# Editing an antibody Fv against Plethodontid modulating factor

The target is Plethodontid modulating factor from Sordariales, possibly a single domain of it.

Target sequence: MAKFLALLLTTAAALGLVQAQCPANAVLCGTTIVDTLQCAPEGSLVFITPAGNDPRNCAFHTNEDGLPQGRGAFCCAEGRCFQNGLQASCD

Starting Fv, numbered sequentially along each chain: VH: QVHLQQSGAELLRPGTSVKMSCKASGYISRSLFIGWTKQRPGHGLEWIGDINLFIGNVNYNEKFKGKATLTADKSSSTAYMQFSSLTSEDSAIYYCARQYDNGRFIHGYAYWGQGTSVTVSS VL: DIILTQDELSNPVTSGESVSISCRSSKSILEILGHTLLNWFLQRPGQSPQLLIYLASNRFSGVSDRFSGSGSGTDFTLEISRVKAEDVGVYYCQQEDGSTVTFGGGTKLEIK

Predicted starting complex, target first:
């Protein structure tokens, strides 16, 4: 079952608490991971990102533990990865 | 040119362990994923797991958790797979393979090593 | 867990013939941005597997246009036109999701 983490993220960020895990089995834009949910650091995404791309412009599948994966990673044009729930699209 | 060089054939006794290697050369990107497969004689391909060479994240086929250990040495661009408690069922050819990264996708095992033959006999 | 099922070919194939190899999945294959993460491999006798088709329908570099892939969801097909002796081997479909990789059982192609 997928969970929306928006409430959890605002709580963790306000208190400096442990970073929440990303939603499991989802497809997430790098902006969603790093900026919106803050569920993985940008540095960790760099090593699973298709060569020559900013991770924020790419979509990543998360595994059952909520960890972003490089398999199936796909990059959009700059600023063109959009998040719809637990799915991502290139505009 | 991308190349994967695997370590040589192994003849081992039951109950022992083996560690085999897969050295990547040619174009080396930040996003280097090495997968491992098992192929017993007369059987198909079975995925064991994979590892990101630089950050060390590992995914295992559940069947091989506790049996296989994947590690990497990023300074030498080498992935390792160790099998423990060997039995005759572990006699197989083991392949490593690298994910294709075309600057837009990371997917598919496009580059394969030559295989490491493991024979477990008493 | 995703299971990929490949049927056996009933008979050796005549050189020059066309052949279809099927791959059926127990559940829909992961699709990212309109691309289905299903691949096809050929393993010739005594050789390592080689990638033929990626993302269900794209030929990998250097692969003959006699090979084409199609399908979506749970049903996929590899078509081989004008079969040649060099096409002999075992064909595997393979799926990738975010955490696992699964191969089909393989379909052996023989020429009579």
């Amino acid at each position: 079952m997928a969970k929306f983490l928006a409430l959890l993220l605002t709580t963790a960020a306000a208190l400096g608490l442990v970073q929440a895990q990303c939603p499991a089995n989802a497809v997430l834009c790098g902006t969603t991971i790093v900026d919106t949910l803050q569920c993985a650091p940008e540095g960790s995404l760099v090593f699973i990102t298709p060569a020559g791309n900013d991770p924020r412009n790419c979509a990543f599948h998360t595994n059952e533990d909520g960890l972003p994966q490089g398999r199936g990673a796909f990059c959009c044009a700059e600023g063109r990865c959009f998040q719809n729930g637990l799915q991502a699209s290139c505009d | 040119q991308v190349h994967l060089q695997q370590s040589g054939a192994e003849l081992l006794r039951p109950g022992t362990s083996v560690k085999m290697s897969c050295k990547a050369s040619g174009y080396i990107s930040r996003s280097l994923f090495i997968g491992w497969t098992k192929q017993r004689p007369g059987h198909g391909l079975e995925w064991i797991g994979d590892i990101n060479l630089f950050i060390g994240n590992v995914n295992y086929n559940e069947k091989f958790k506790g049996k296989a250990t994947l590690t990497a040495d990023k300074s030498s661009s080498t992935a390792y797979m160790q099998f423990s408690s060997l039995t005759s069922e572990d006699s197989a050819i083991y392949y490593c393979a690298r994910q294709y990264d075309n600057g837009r996708f990371i997917h598919g095992y496009a580059y394969w090593g030559q295989g490491t033959s493991v024979t477990v006999s008493s | 867990d995703i299971i990929l099922t490949q049927d056996e070919l009933s008979n050796p194939v005549t050189s020059g013939e066309s052949v279809s190899i099927s791959c059926r999945s127990s559940k829909s294959i992961l699709e990212i941005l309109g691309h289905t993460l299903l691949n096809w491999f050929l393993q010739r006798p005594g050789q390592s597997p080689q990638l033929l088709i990626y993302l269900a329908s794209n030929r990998f570099s250097g692969v003959s246009d006699r090979f084409s892939g199609s399908g979506s969801g749970t049903d996929f097909t590899l078509e081989i036109s004008r079969v040649k002796a060099e096409d002999v081997g075992v064909y595997y479909c393979q799926q990738e999701d975010g955490s696992t990789v699964t191969f089909g059982g393989g379909t052996k192609l023989e020429i009579k």

All structures and binding effects here are computed predictions, and none has been measured.

## VH D50->A

VH D50, in CDR-H2, forms a salt bridge with target R71. Alanine is predicted to destabilize the complex severely, so the starting design remains the template. The mutant has no reliable pose, but removing the arginine's charge partner is the likely cause.

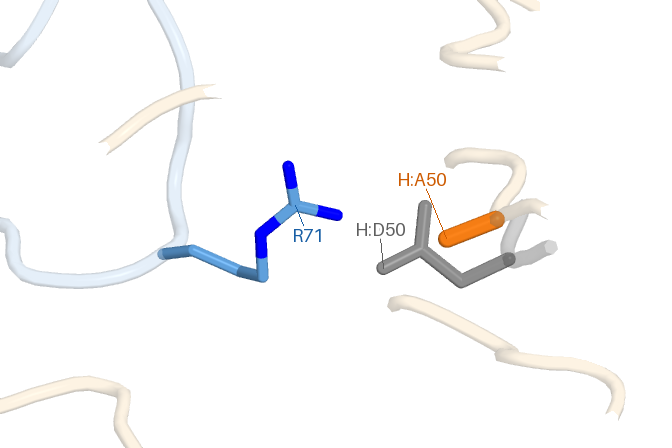
VH D50->A beside target R71, with the old side chain gray, the new one orange and the target blue. Each close-up shows one of several predicted models, with close polar atoms joined by dashes; the discussion ignores those that don't recur across predictions.

## VH D101->K and VL L33->V

VH D101 in CDR-H3 rests on target P50 and A51 and hydrogen-bonds to the A51 backbone, while VL L33 in CDR-L1 contacts target F74, S89 and C90. The predicted effect is strongly negative, and both edits are dropped. No dependable pose emerges. The reversed charge, the shorter hydrophobic side chain or both could be responsible.

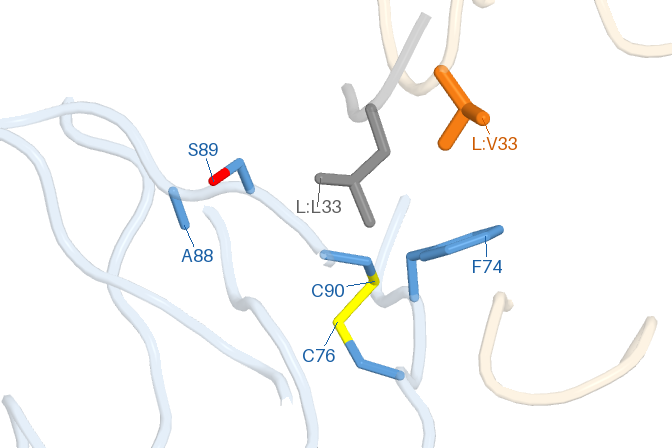
VL L33->V laid onto the template's pose, with target F74, C76, A88, S89 and C90.

## VL D97->R

VL D97, in CDR-L3, only grazes target H61. Predicted binding is essentially unchanged, and the template stays. The arginine brushes target N25, H61 and R71, probably too loosely for its charge to matter much.

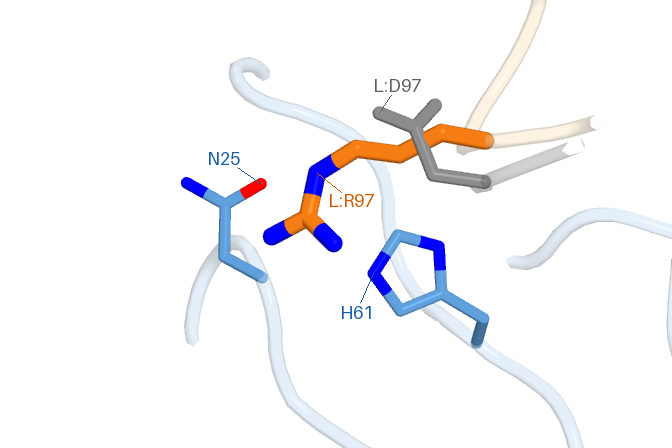
VL D97->R near target N25 and H61.

## VH D101->W and VH F105->Y

Both positions lie in CDR-H3, where VH D101 meets target P50 and A51 and VH F105 lies against target F74. The pair is predicted to destabilize the complex greatly and is discarded. The mutant cannot be placed with confidence. Tryptophan may be too bulky to replace a small hydrogen-bonding residue, though the tyrosine's hydroxyl could also contribute.

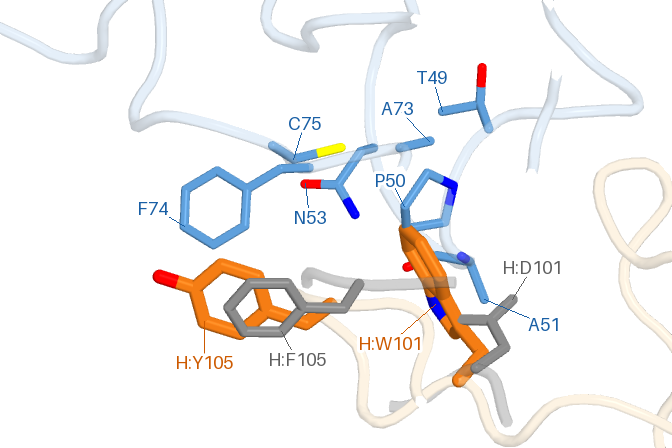
VH D101->W and VH F105->Y laid onto the template's pose, near target P50, A51 and F74.

## VH F33->S

The ring of VH F33, in CDR-H1, sits against target I48 and G70. The predicted effect is strongly positive, and this mutant becomes the template.

Serine makes no lasting target contact, and VH S31 loses its hydrogen bond to the target T49 backbone. However, new hydrogen bonds join VH N59 to target N63 and VL S99 to the target E64 backbone. Removing the ring may let the target settle better against other loops, so a residue in contact is not necessarily helping.

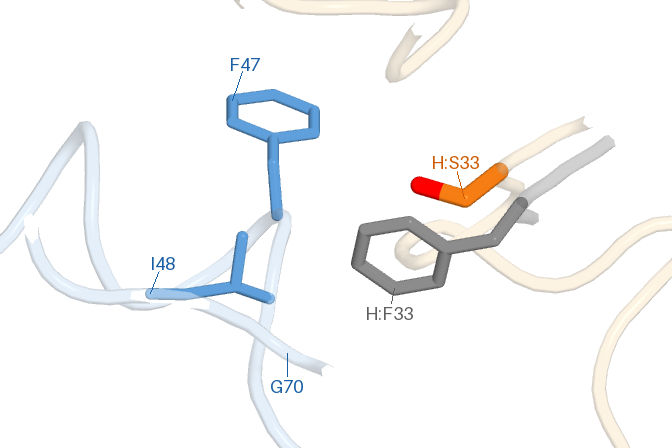
VH F33->S with target F47, I48 and G70.

## VH F105->I and VL H35->F

VH F105 and the CDR-L1 residue VL H35 both touch target F74. A large destabilization is predicted, and neither edit is kept. The isoleucine contacts target G72 instead, while the new phenylalanine finds no steady partner. Losing both rings from around target F74 plausibly explains the cost, though the edits cannot be judged separately.

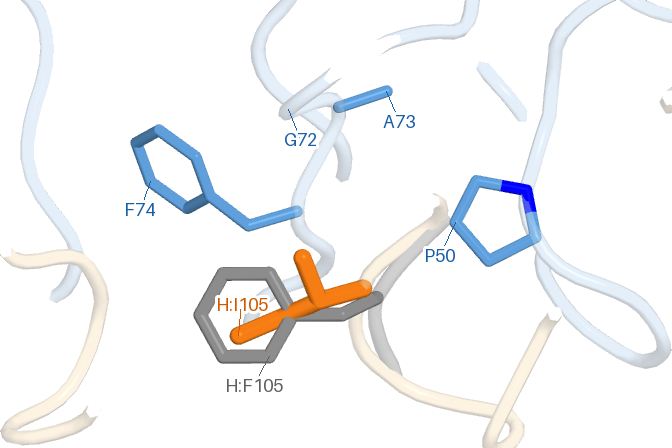
VH F105->I with target P50, G72, A73 and F74.

## VH N57->Q and VL E31->Q

Neither VH N57 in CDR-H2 nor VL E31 in CDR-L1 touches the target consistently. Together the edits are predicted to stabilize the complex, and both enter the template. The longer VH Q57 reaches target L67, and VL Q31 skims target V27 and Q87. The gain could come from the added reach, the removed charge or both.

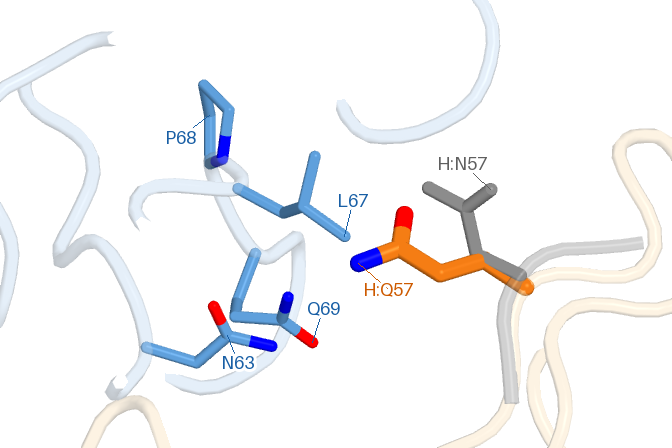
VH N57->Q with target N63, L67, P68 and Q69.

## VH D101->I

In this template, VH D101 contacts target P50 and hydrogen-bonds to the target A51 backbone. Isoleucine has a negative predicted effect, so aspartate stays. The P50 contact survives but the hydrogen bond does not, suggesting that packing alone is insufficient here. The earlier lysine and tryptophan mutants fit this reading, although each carries a second edit.

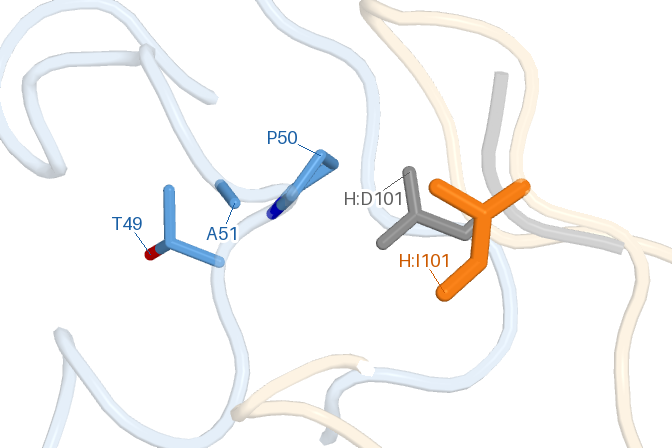
VH D101->I with target T49, P50 and A51.

## VH I55->V and VH R104->L

VH I55 in CDR-H2 leans on target F47, and VH R104 in CDR-H3 pairs backbone to backbone with target C75. The complex is predicted to be far less stable, and the template stands. Both contacts persist, so they do not explain the loss. Elsewhere, target E64 gains a salt bridge with VH K65 but also comes near the like-charged VH E62, which may be unfavorable.

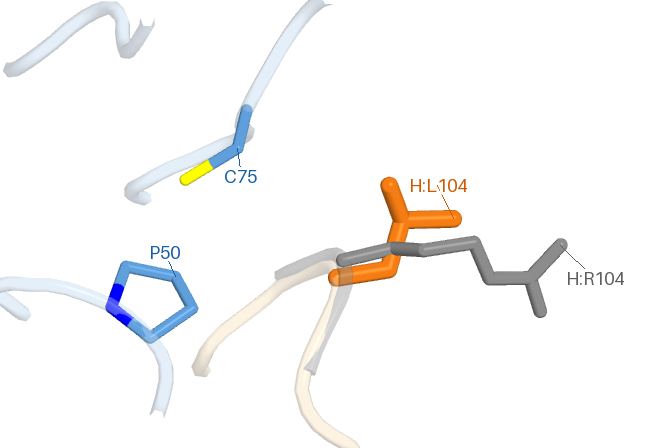
VH R104->L with target P50 and C75.

## VL S99->V

VL S99, in CDR-L3, touches target N63 and hydrogen-bonds to the target E64 backbone. The predicted effect is strongly negative, and serine is retained. Valine still meets N63 but has no hydroxyl for the bond. VL I32 also loses target V27, and VL L33 loses target A59 and A88, so the disturbance appears to spread to CDR-L1.

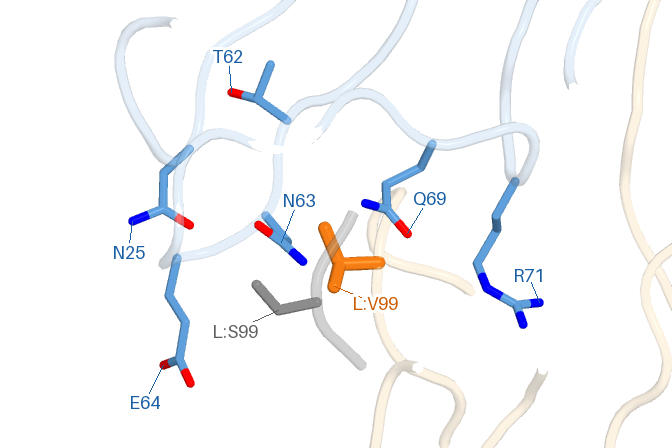
VL S99->V with target residues including N63, E64 and R71.

## VH F54->K and VH G103->A

VH F54 in CDR-H2 contacts target F47, and the backbone of VH G103 in CDR-H3 hydrogen-bonds to target N53. The predicted effect is neutral, and the edits are not carried forward. Both interactions remain. Lysine's aliphatic stretch can probably stand in for the ring, and the backbone bond does not appear to require glycine.

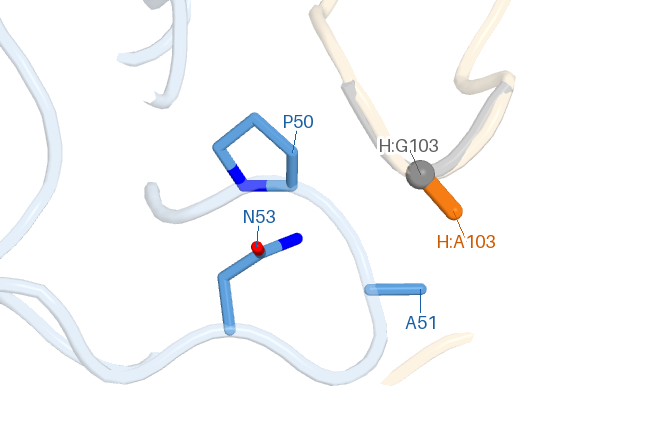
VH G103->A with target P50, A51 and N53.

## VL L30->G and VL L55->Y

VL L30 in CDR-L1 lies against target H61, and VL L55 in CDR-L2 against target F74. Predicted stability hardly moves, leaving the template as it is. Tyrosine keeps the F74 contact. Glycine gives up H61, but VL I32 now reaches target H61 and A59, which may compensate.

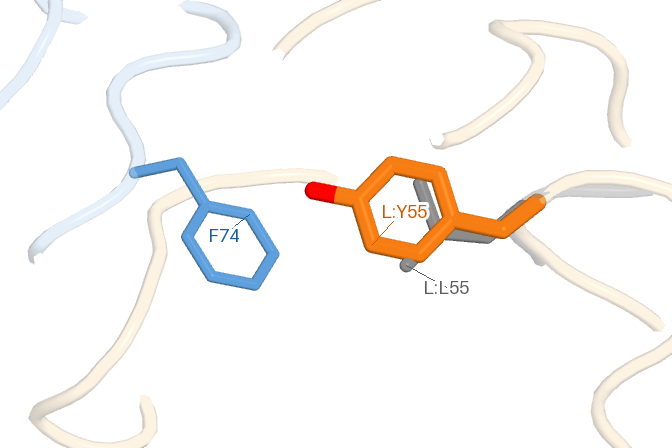
VL L55->Y beside target F74.

## VL S99->T

This edit replaces the serine that contacts target N63 and bonds to the target E64 backbone. Threonine is predicted to destabilize the complex sharply and is not adopted. Despite its hydroxyl, it keeps only the N63 contact, and the same CDR-L1 contacts disappear as with valine. Both replacements branch at the beta carbon, which suggests that the hydrogen bond needs a small, unbranched side chain.

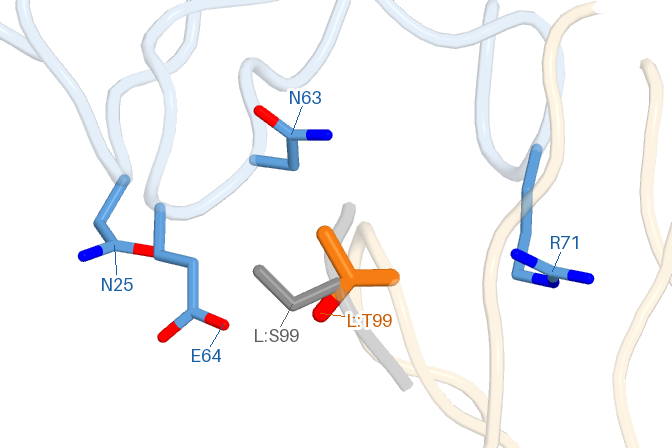
VL S99->T with target N25, N63, E64 and R71.

## VH Q57->L and VL G98->A

VH Q57 rests on target L67, and the backbone of VL G98 in CDR-L3 hydrogen-bonds to target H61. The predicted effect is negative, so both edits are set aside. Leucine keeps the L67 contact. Alanine presses on target H61 and Q69, and its backbone bonds to target R71 instead, while CDR-L1 loses target V27, A59 and A88. A shifted CDR-L3 may be responsible, but losing the glutamine amide could also matter.

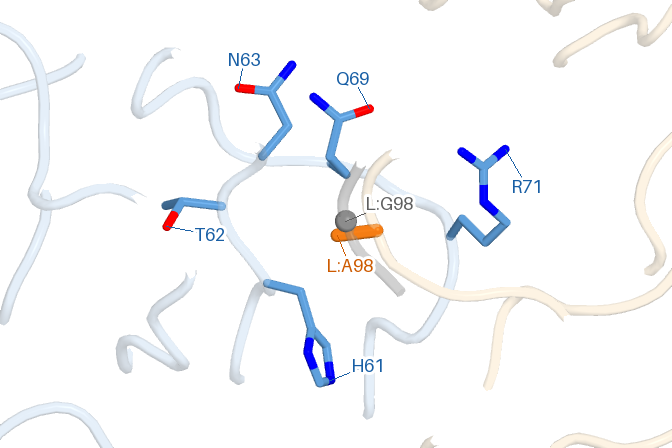
VL G98->A with target H61, T62, N63, Q69 and R71.

## VL G98->V

Here VL G98, with its backbone bond to target H61, changes alone. Valine is predicted to destabilize the complex, and glycine remains. The new side chain contacts target H61, N63 and Q69, and the backbone bond again switches to target R71. Meanwhile VH Q57 loses target L67, and VH N59 loses its bond to target N63. As in the alanine mutant, added bulk seems to gain local contacts at the expense of others.

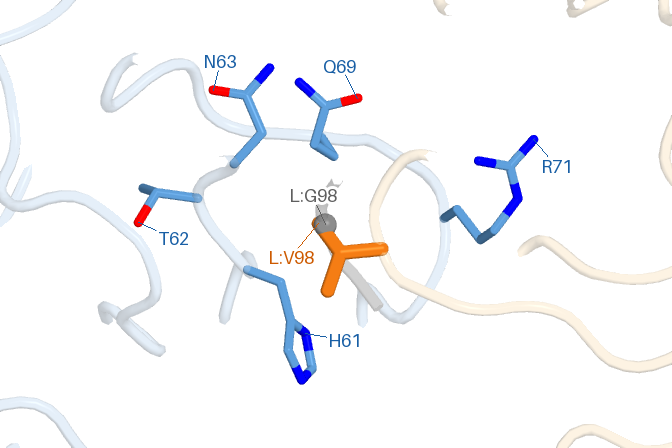
VL G98->V with target H61, T62, N63, Q69 and R71.

## VH Q99->T

VH Q99, in CDR-H3, makes only glancing contact with target R71. The predicted effect is positive, and the edit joins the template. Threonine packs against R71, and other CDR-H3 residues gain contacts: VH D101 with target A51, VH R104 with target F74, and VH F105 with target G72. The compact side chain probably lets the loop sit closer.

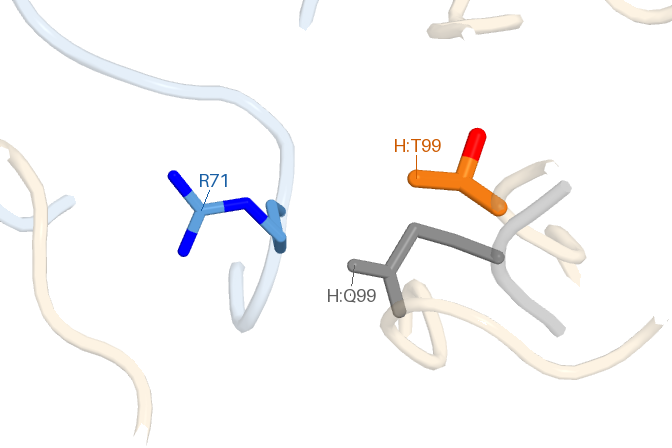
VH Q99->T beside target R71.

## The final design and what the predictions favor

The best design carries VH F33->S, VH N57->Q, VH Q99->T and VL E31->Q. Its interface is modelled with confidence, and its predicted binding is far better than that of the starting Fv.

Final sequence: VH: QVHLQQSGAELLRPGTSVKMSCKASGYISRSLSIGWTKQRPGHGLEWIGDINLFIGQVNYNEKFKGKATLTADKSSSTAYMQFSSLTSEDSAIYYCARTYDNGRFIHGYAYWGQGTSVTVSS VL: DIILTQDELSNPVTSGESVSISCRSSKSILQILGHTLLNWFLQRPGQSPQLLIYLASNRFSGVSDRFSGSGSGTDFTLEISRVKAEDVGVYYCQQEDGSTVTFGGGTKLEIK

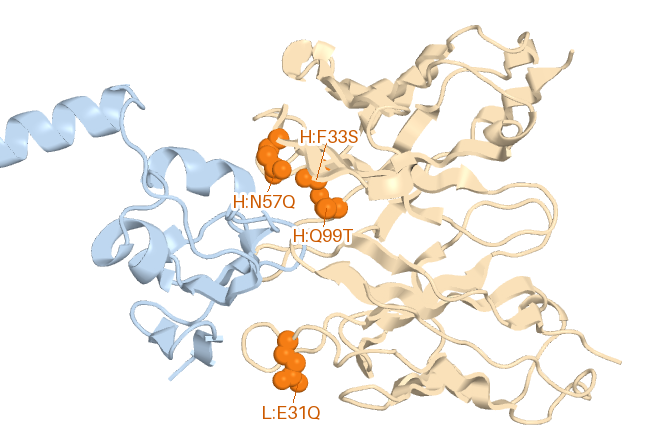
The final complex, with the target pale blue, the binder pale orange and side chains that differ from the start as orange spheres.

The modelled interface centers on target R71 and F74. Around R71, the predictions favor an acid at VH 50 and a compact threonine at VH 99, with VL E96 adding a salt bridge. Around F74, they favor keeping the rings of VH F105 and VL H35 and the hydrophobic VL L33, although that evidence comes from paired edits. CDR-H3 also bonds to the neighboring target backbone, while VH F54 and VH I55 cover target F47.

Elsewhere, the predictions favor small side chains: serine at VH 33, glycine at VL 98, and the hydrogen-bonding serine at VL 99 and aspartate at VH 101. Glutamines at VH 57 and VL 31 are favored as a pair. The predictions argue against a phenyl ring at VH 33, added bulk at VL 98, beta branching at VL 99, replacing VH D50 or VH D101, and combining VH I55->V with VH R104->L.